# An antibody interface on IscX

The target is IscX from Anaerolineae, a small protein associated with iron–sulfur cluster assembly.

Target sequence: MSHQPDCEPLTWEGTHALALALHEAHPQVNLDEVSLEQLRQWVLALPCFVDDPALAHEGLLMAVLREWLEIVLEEAVSR

The binder is an antibody Fv, with a heavy chain (HC) and a light chain (LC).

Starting design: VH: QVQLLESGAELARPGASVKLSCKASGYTFTGDSMQWVRQRPGQGLEWIGAIDPKNGNPRYSQKFKGKATLTADTSSSTASMQLSSLASEDSAVYYCARSQLVITYWGQGTSVTVSS VL: DIQMTQSPSSLSASLGGKVTITCKANQDIYGFLAWYQHKPGKGPRLLIYYSSRLQSGISSRFSGSGSGRDYSFSISNLEPEDAATYYCLQSSSRVRTFGGGTKLEIK

Backbone model:
């Protein structure tokens, strides 16, 4: 009947995994322009995200953004 | 290689306006923000503002609202800053710099001198 | 705009020594702080980002730490080329703010 997504469950505590999923979904991102509300909406829209939306606080969202920055910087170096 | 080529030195009278340009190459211009920073003689670095070239939306420090106007032209990969109502305290070296959250590359700087 | 207080404004140190510079924000900036070296006639150079991450190609003699509102930057085994002015820059807000700078002399 229902089918488990073919991916690892994503939670707020898994900030690196969230950042990888976000970058896959938004590969052309300019992180200077991402508001925390936009970031929250994007996390909630990830198909494998299974955590409580009400648990997102500013510090968690900033930690996700930090992990995303590392991916963007690594990509820029390798190109 | 990433390059940010800023326009040449400017001499201006008080009350005039100048427009500084910063031509980018070696990266996707619309992928990163362009930041603007100045340094007055004997002073520290001051952040002026930034622009997202993709949508043309600028943001400014409170001090520079009404002084600086940021624009970007994606067809020429050029960011520009207009400084209005120039006064002697606007004499400085002005830098453009590219960023995603972190400024990673800086231009060489453009000198602006305002004198009567 | 977030206020950044950088200390000291200047210092002098001997070759081979170690110096530490601090920046304090008036609100939590969540580690979004970078350190730049600026020498006359050149554009600034990124040394440390996200509080403690060493930029590619930068000597490990440079280090950073801190969290919340309080951040530190250190240079060990001072070399003559370290004479420069150093700045912190917060990027937790879309409106960035530099610290006041620290001029380092090597005697």
């Amino acid at each position: 009947m229902s089918h488990q997504p073919d991916c690892e469950p994503l939670t707020w505590e898994g900030t690196h995994a969230l950042a990888l999923a976000l970058h896959e979904a938004h590969p052309q991102v300019n992180l200077d322009e991402v508001s925390l509300e936009q970031l929250r909406q994007w996390v909630l829209a990830l198909p494998c995200f299974v955590d409580d939306p009400a648990l997102a606080h500013e510090g968690l969202l900033m930690a996700v953004l930090r992990e995303w920055l590392e991916i963007v910087l690594e990509e820029a170096v390798s190109r | 290689q990433v390059q940010l080529l800023e326009s040449g030195a400017e001499l201006a009278r008080p009350g005039a306006s100048v427009k500084l340009s910063c031509k980018a190459s070696g990266y996707t211009f619309t992928g990163d923000s362009m930041q603007w920073v100045r340094q007055r003689p004997g002073q520290g670095l001051e952040w002026i503002g930034a622009i997202d070239p993709k949508n043309g939306n600028p943001r400014y420090s409170q001090k520079f609202k009404g002084k600086a106007t940021l624009t970007a032209d994606t067809s020429s990969s050029t960011a520009s800053m207009q400084l209005s109502s120039l006064a002697s305290e606007d004499s400085a070296v002005y830098y453009c710099a590219r960023s995603q959250l972190v400024i990673t590359y800086w231009g060489q700087g453009t000198s602006v001198t305002v004198s009567s | 705009d977030i206020q950044m207080t950088q200390s000291p404004s200047s210092l002098s140190a001997s070759l081979g020594g170690k110096v530490t510079i601090t920046c304090k924000a008036n609100q939590d900036i969540y580690g979004f702080l970078a350190w730049y070296q600026h020498k006359p006639g050149k554009g600034p150079r990124l040394l440390i980002y996200y509080s403690s991450r060493l930029q590619s190609g930068i000597s490990s003699r440079f280090s950073g730490s801190g969290s919340g509102r309080d951040y530190s930057f250190s240079i060990s085994n001072l070399e003559p080329e370290d004479a420069a002015t150093y700045y912190c820059l917060q990027s937790s807000s879309r409106v960035r703010t530099f610290g006041g700078g620290t001029k380092l002399e090597i005697k």

The site joins a loop, Asn30 to Ser35, with a helical face from Glu58 to Leu73. The loop carries acidic Asp32 and Glu33, while the helix mixes hydrophobic Met62, Leu65 and Leu69 with charged Arg66 and Glu70. Binder residues are marked HC or LC, and unmarked residues are the target's. Numbering runs sequentially along each chain.

All structures here, and all effects inferred from them, are computed rather than measured.

## The heavy chain and the target loop

We begin with HC G31S/S33T/Q100L. HC Gly31 grazes Val29 and Asn30, HC Ser33 hydrogen-bonds to Asn30 and Asp32, and HC Gln100 to the Val29 and Leu31 backbone. The result is a predicted loss. HC Thr33 keeps the Asp32 bond, but HC Leu100 only packs on Val72. Leucine's side chain cannot hydrogen-bond, which may contribute.

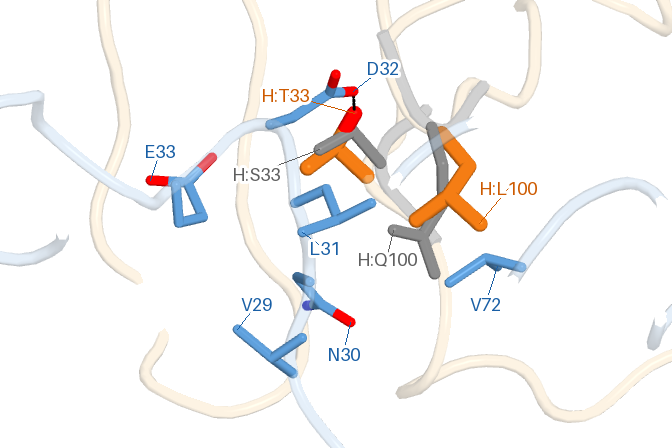
HC Q100L/S33T beside Val29 to Glu33 and Val72, with old side chains gray, new ones orange and target residues blue. Here and below, any dashes link polar atoms that lie close in one sampled model; the text follows the consensus of the predictions, so the two can differ.

HC S33T/LC S92A pairs the same threonine with a mutation at a serine that brushes Met62. It outperforms the start in silico and becomes the current lead. HC Thr33 hydrogen-bonds to Asn30 and Glu33 and packs on Asp32, while LC Ala92 remains peripheral. Threonine retains a hydroxyl and adds a methyl, plausibly improving the fit, though neither mutation is isolated.

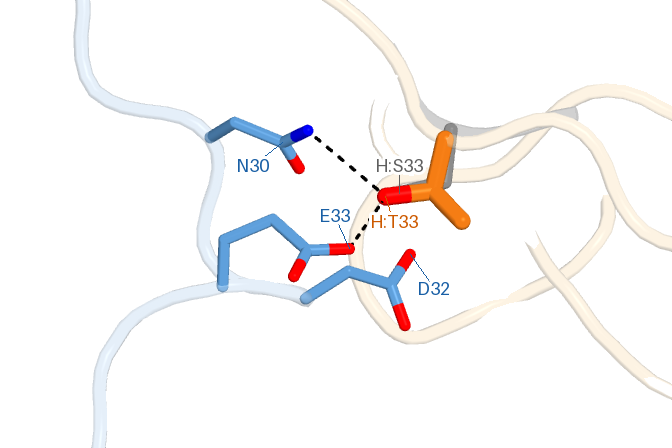
HC S33T with Asn30, Asp32 and Glu33.

HC G31S/Q100V revisits the peripheral glycine and the backbone-bonding glutamine. It scores below the current lead. HC Val100 packs on Leu31 and Val72 and bonds to Asp32 through its backbone, but HC Thr33 trades its Asn30 and Glu33 bonds for one to Asp32. Either mutation could be disturbing this polar network.

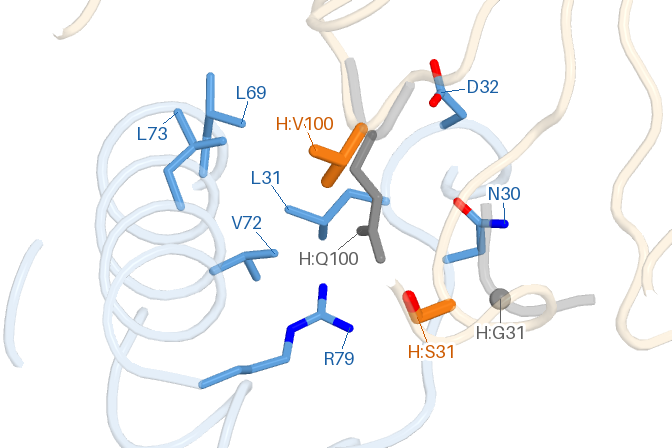
HC Q100V/G31S near Asn30, Leu31, Asp32, Val72 and Arg79.

In HC D52N/T104F, the aspartate lies against like-charged Glu33 and the threonine skims Leu73. This predicted gain is carried forward. HC Asn52 still packs on Glu33, so relief of repulsion is a likely reason. HC Phe104 makes no steady contact, though it might act indirectly, since HC Ile103 now packs on Leu73. HC Gln100 loosens its hold on the loop.

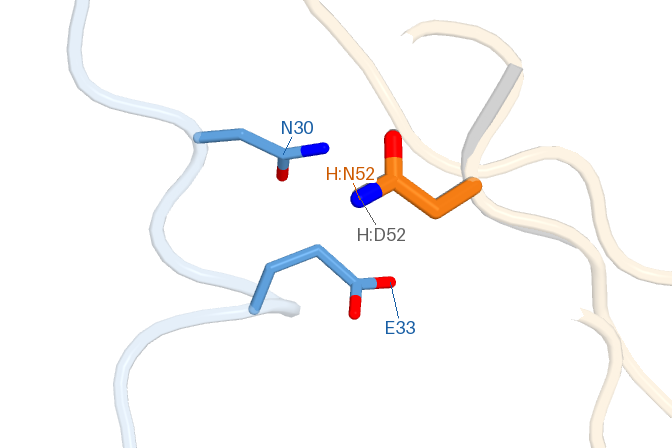
HC D52N beside Asn30 and Glu33.

## Asp32 and the helical face

HC S99Y/LC Y30E/A92S alters a serine hydrogen-bonded to Asp32, a tyrosine lying across Glu58, Gly59 and Met62, and the alanine near Met62. The predicted loss is large, and the complex has no reliable placement. HC Tyr99 may crowd Asp32 and LC Glu30 may repel Glu58, but no contacts are available to check this.

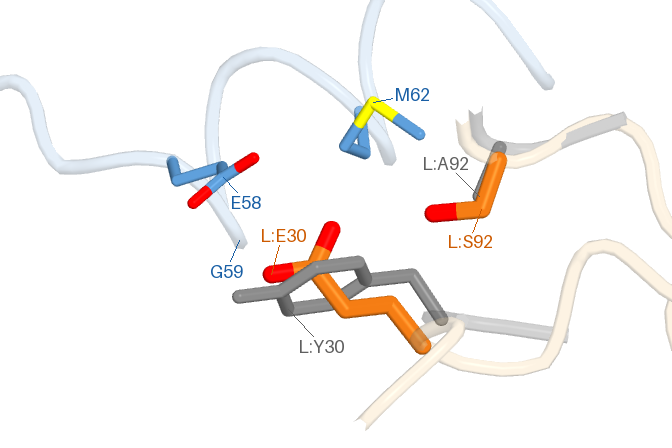
LC Y30E/A92S laid onto the earlier pose, near Glu58, Gly59 and Met62.

HC S99Q/LC F32W/R96F replaces that serine, a phenylalanine resting on Met62 and Arg66, and an arginine salt-bridged to Asp32. It scores far below the current lead, again without a trustworthy pose. Changing both partners of Asp32 is a plausible cause, although the larger tryptophan could also fit poorly.

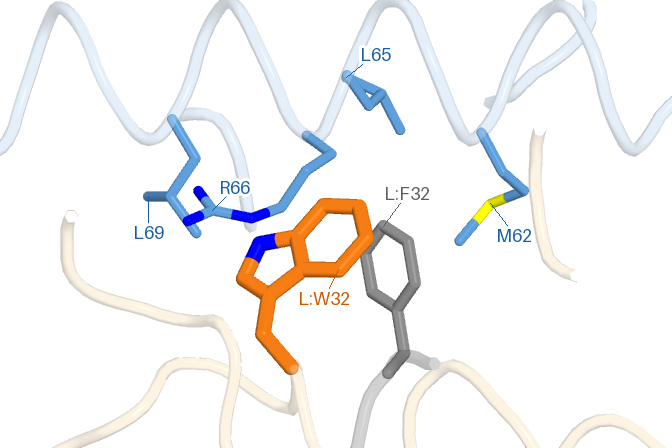
LC F32W with Met62, Leu65, Arg66 and Leu69.

Next comes HC D32E/LC Y50R/R96L. HC Asp32 grazes Asn30, LC Tyr50 packs on Arg66 and Leu69, and LC Arg96 pairs with the target's Asp32. This is a much poorer predicted binder. LC Arg50 gains a salt bridge to Glu70, but LC Leu96 loses steady contact. The new ion pair apparently cannot make up for what is removed.

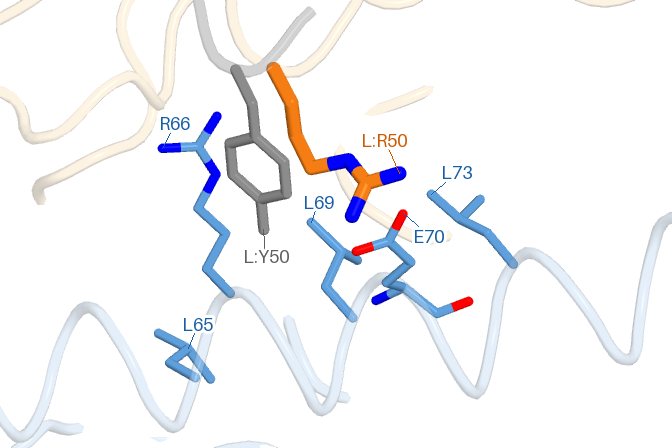
LC Y50R among Leu65, Arg66, Leu69, Glu70 and Leu73.

## Around the rim of the site

HC N52Y/LC A92L enlarges the residues beside Glu33 and Met62, respectively. The pair is expected to hurt. HC Tyr52 packs on Asn30 and Glu33, and LC Leu92 on Met62. The added contacts do not explain the loss, and they show that more packing need not mean a better prediction.

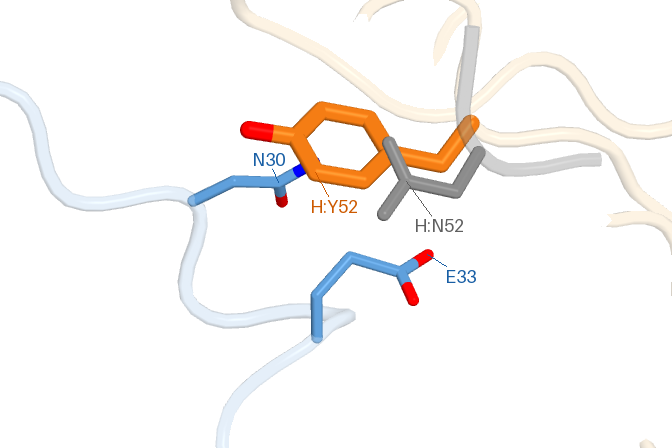
HC N52Y against Asn30 and Glu33.

HC G31L/LC Y50E changes the glycine near Asn30 and the tyrosine on Arg66 and Leu69. It scores about level with the current lead, which stays. HC Leu31 reaches Gln28, and LC Glu50 keeps the helix packing while approaching like-charged Glu70. Gains and penalties may cancel, or both positions may be tolerant.

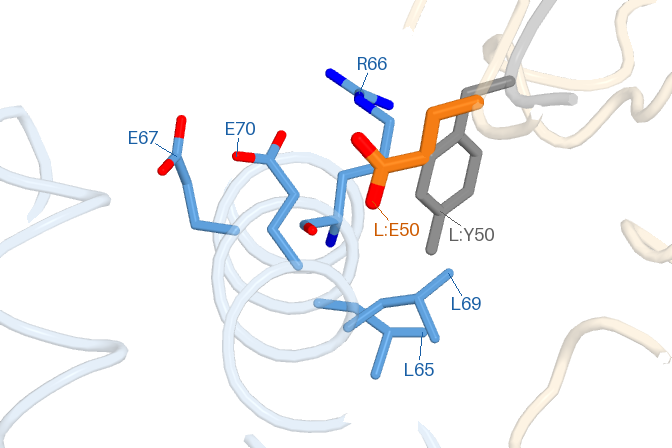
LC Y50E with Leu65, Arg66, Glu67, Leu69 and Glu70.

HC D32Y/Q100V/V102M involves three residues that by now touch the target only lightly: HC Asp32 at Asn30, HC Gln100 around Asp32 and Val72, and HC Val102 at Leu69. The variant is a better predicted binder and becomes the current lead. HC Met102 packs on Leu69, while the other two stay marginal. Methionine's longer, flexible side chain probably suits that hydrophobic surface. HC Q100V appeared in an earlier loss, so its effect may depend on its surroundings.

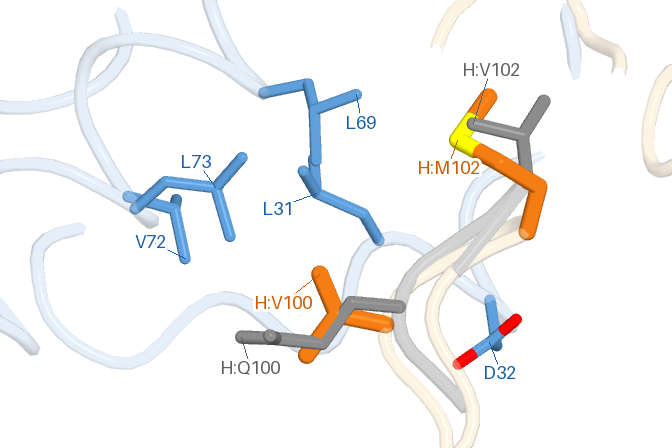
HC Q100V/V102M near Leu31, Asp32, Leu69, Val72 and Leu73.

## CDR-H3 and its neighbors

HC Leu101 packs on Leu31, Leu65 and Leu69, with its backbone bonded to Asp32. HC L101V/LC Y49G/R96F shortens it, removes a tyrosine from Leu73 and replaces the arginine paired with Asp32. The variant underperforms in silico. HC Val101 misses Leu65, LC Gly49 has no steady contact, and LC Phe96 only grazes Asp32. Lost packing and the lost salt bridge could both matter.

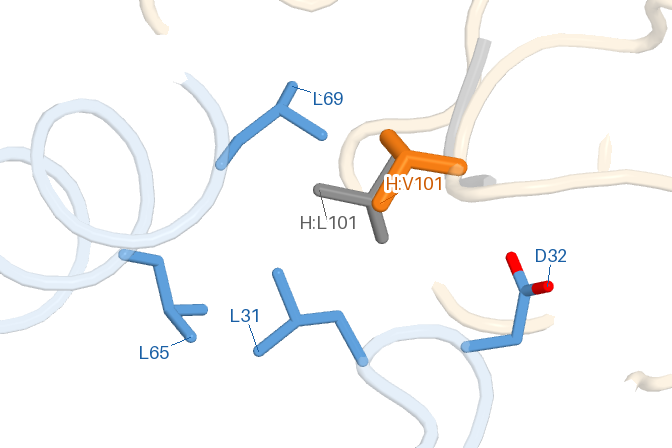
HC L101V with Leu31, Asp32, Leu65 and Leu69.

HC Q35L/LC Y50R changes a glutamine skimming Asp32 and the tyrosine on Arg66. A large predicted loss follows, and the pose shifts. HC Leu35 makes no steady contact, and HC Met102 leaves Leu69. LC Arg50 again bridges to Glu70 but sits near like-charged Arg66. Repulsion there, or losing a polar neighbor of Asp32, may be responsible.

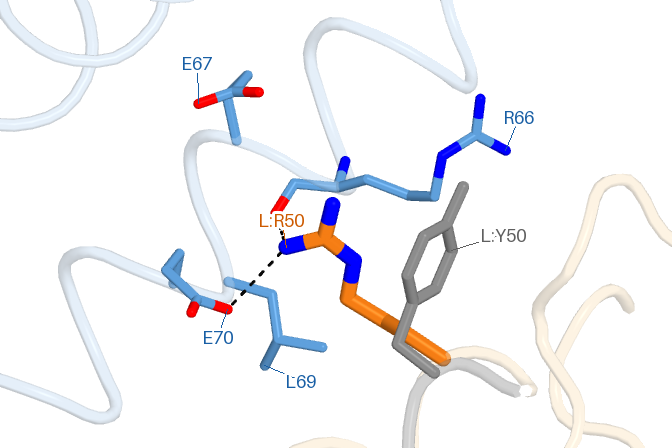
LC Y50R near Arg66, Glu67, Leu69 and Glu70.

HC L101I/LC S93N swaps the central leucine for its isomer and alters a serine with no steady contact. The prediction is essentially unchanged, and the current lead stands. HC Ile101 keeps Leu31, Leu69 and the backbone bond to Asp32, while LC Asn93 stays out of contact. Packing on Leu65 from this position therefore seems dispensable.

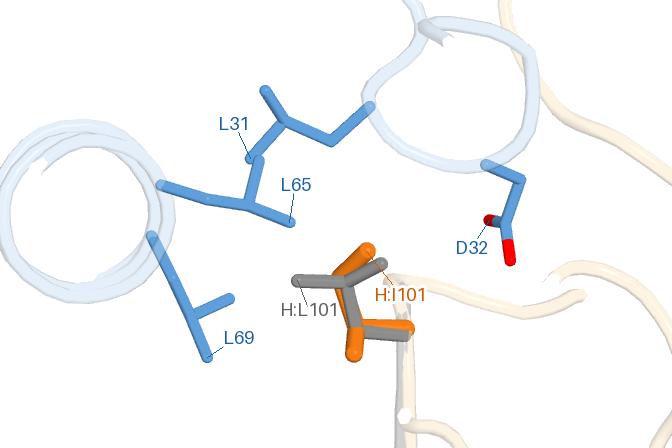
HC L101I with Leu31, Asp32, Leu65 and Leu69.

HC Y32Q/L101T replaces the tyrosine brushing Asn30 and Arg79, along with the same leucine. It is expected to hurt. HC Gln32 remains marginal, but HC Thr101 lies on Leu69, Val72 and Leu73, giving up Leu31, Leu65 and the Asp32 backbone bond. A small polar side chain probably holds this spot between loop and helix poorly.

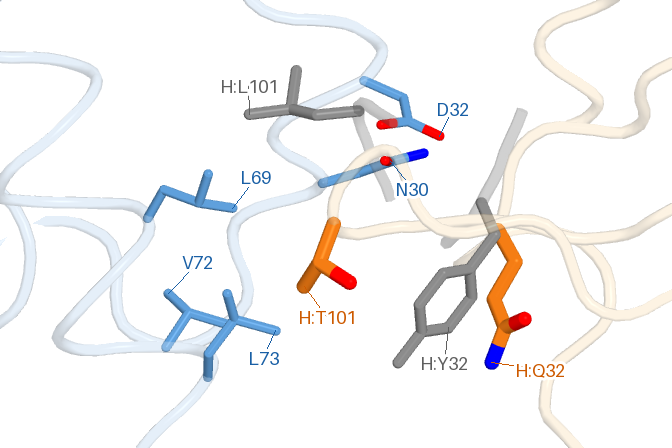
HC L101T/Y32Q with Asn30, Asp32, Leu69, Val72 and Leu73, the old binder laid onto the new pose.

HC M102V/LC R53N reverts the methionine on Leu69 and replaces an arginine salt-bridged to Glu70. It scores below the current lead. HC Val102 has no steady contact, and LC Asn53 offers Glu70 only a neutral hydrogen bond. This fits a role for methionine's reach, though the missing charge could equally be the cause.

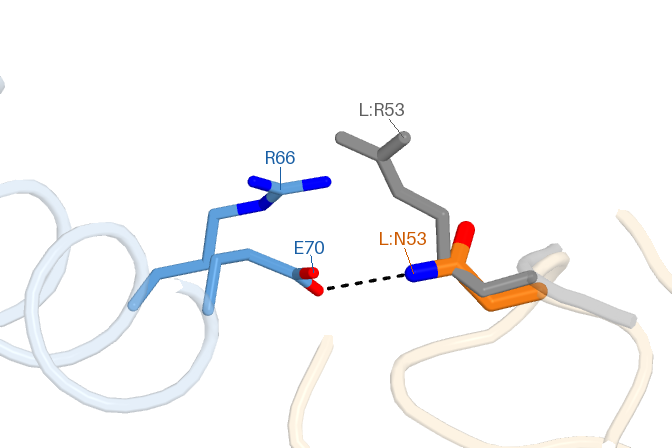
LC R53N beside Arg66 and Glu70.

HC L101F/I103N changes the central leucine and the isoleucine packed on Leu73. The outcome is a predicted loss. HC Phe101 preserves the leucine's contacts, but HC Asn103 hardly reaches Leu73 and HC Met102 loses Leu69. Thinner hydrophobic cover on the helix is a likely reason, whichever mutation causes it.

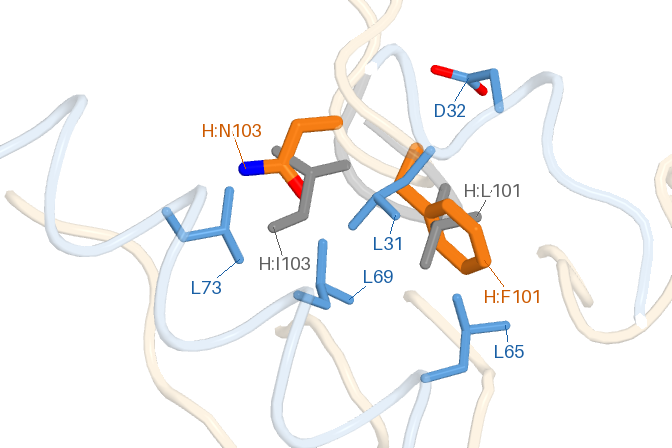
HC L101F/I103N with Leu31, Asp32, Leu65, Leu69 and Leu73.

HC S99R/LC Y30F replaces the serine bonded to Asp32 and takes the hydroxyl off the tyrosine covering Glu58, Gly59 and Met62. It underperforms badly in silico, with no dependable pose. Although arginine complements aspartate in charge, every larger residue tried at HC 99 accompanies an unplaced complex. That suggests limited room, though none was tested alone.

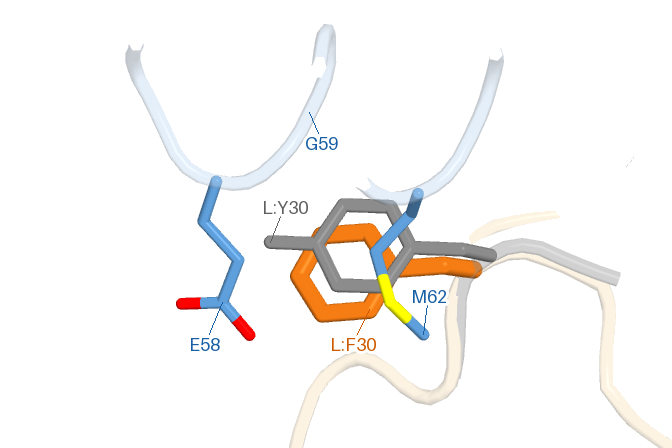
LC Y30F laid onto the earlier pose, near Glu58, Gly59 and Met62.

## What IscX wants from a binder

The best design carries HC D32Y/S33T/D52N/Q100V/V102M/T104F and LC S92A. It is a far better predicted binder than the start, with a confidently modelled interface.

Final design: VH: QVQLLESGAELARPGASVKLSCKASGYTFTGYTMQWVRQRPGQGLEWIGAINPKNGNPRYSQKFKGKATLTADTSSSTASMQLSSLASEDSAVYYCARSVLMIFYWGQGTSVTVSS VL: DIQMTQSPSSLSASLGGKVTITCKANQDIYGFLAWYQHKPGKGPRLLIYYSSRLQSGISSRFSGSGSGRDYSFSISNLEPEDAATYYCLQSASRVRTFGGGTKLEIK

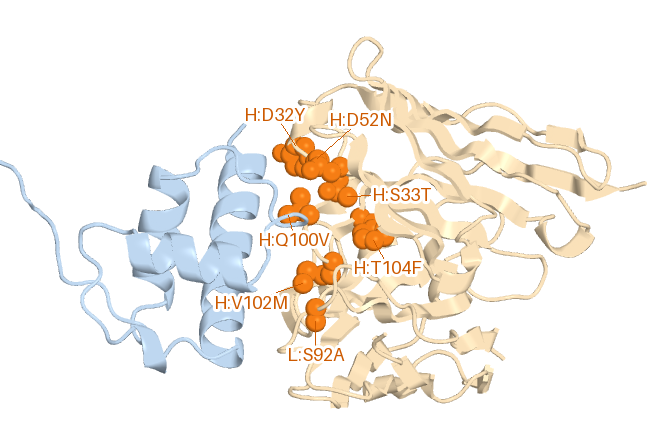
The final complex, with the target pale blue, the binder pale orange and side chains that differ from the start as orange spheres.

At the acidic loop, the predictions favor compact polar residues backed by arginines. HC Ser99 and LC Arg96 hold Asp32, HC Arg59 pairs with Glu33, and HC Thr33 and neutral HC Asn52 fit alongside.

Toward the helix, they favor hydrophobic side chains: leucine or isoleucine at HC 101 spanning Leu31 and Leu69, HC Met102 on Leu69, and HC Ile103 on Leu73. The aromatics LC Tyr30, Phe32 and Tyr49 cover the face from Glu58 to Leu73, and LC Arg53 pairs with Glu70.

Since the mutations came in groups, the cautions are inferences too. The predictions argue against enlarging HC Ser99, removing LC Arg96, placing arginine at LC 50 beside Arg66, keeping an acid at HC 52 beside Glu33, or putting small or polar residues at HC 101 to 103.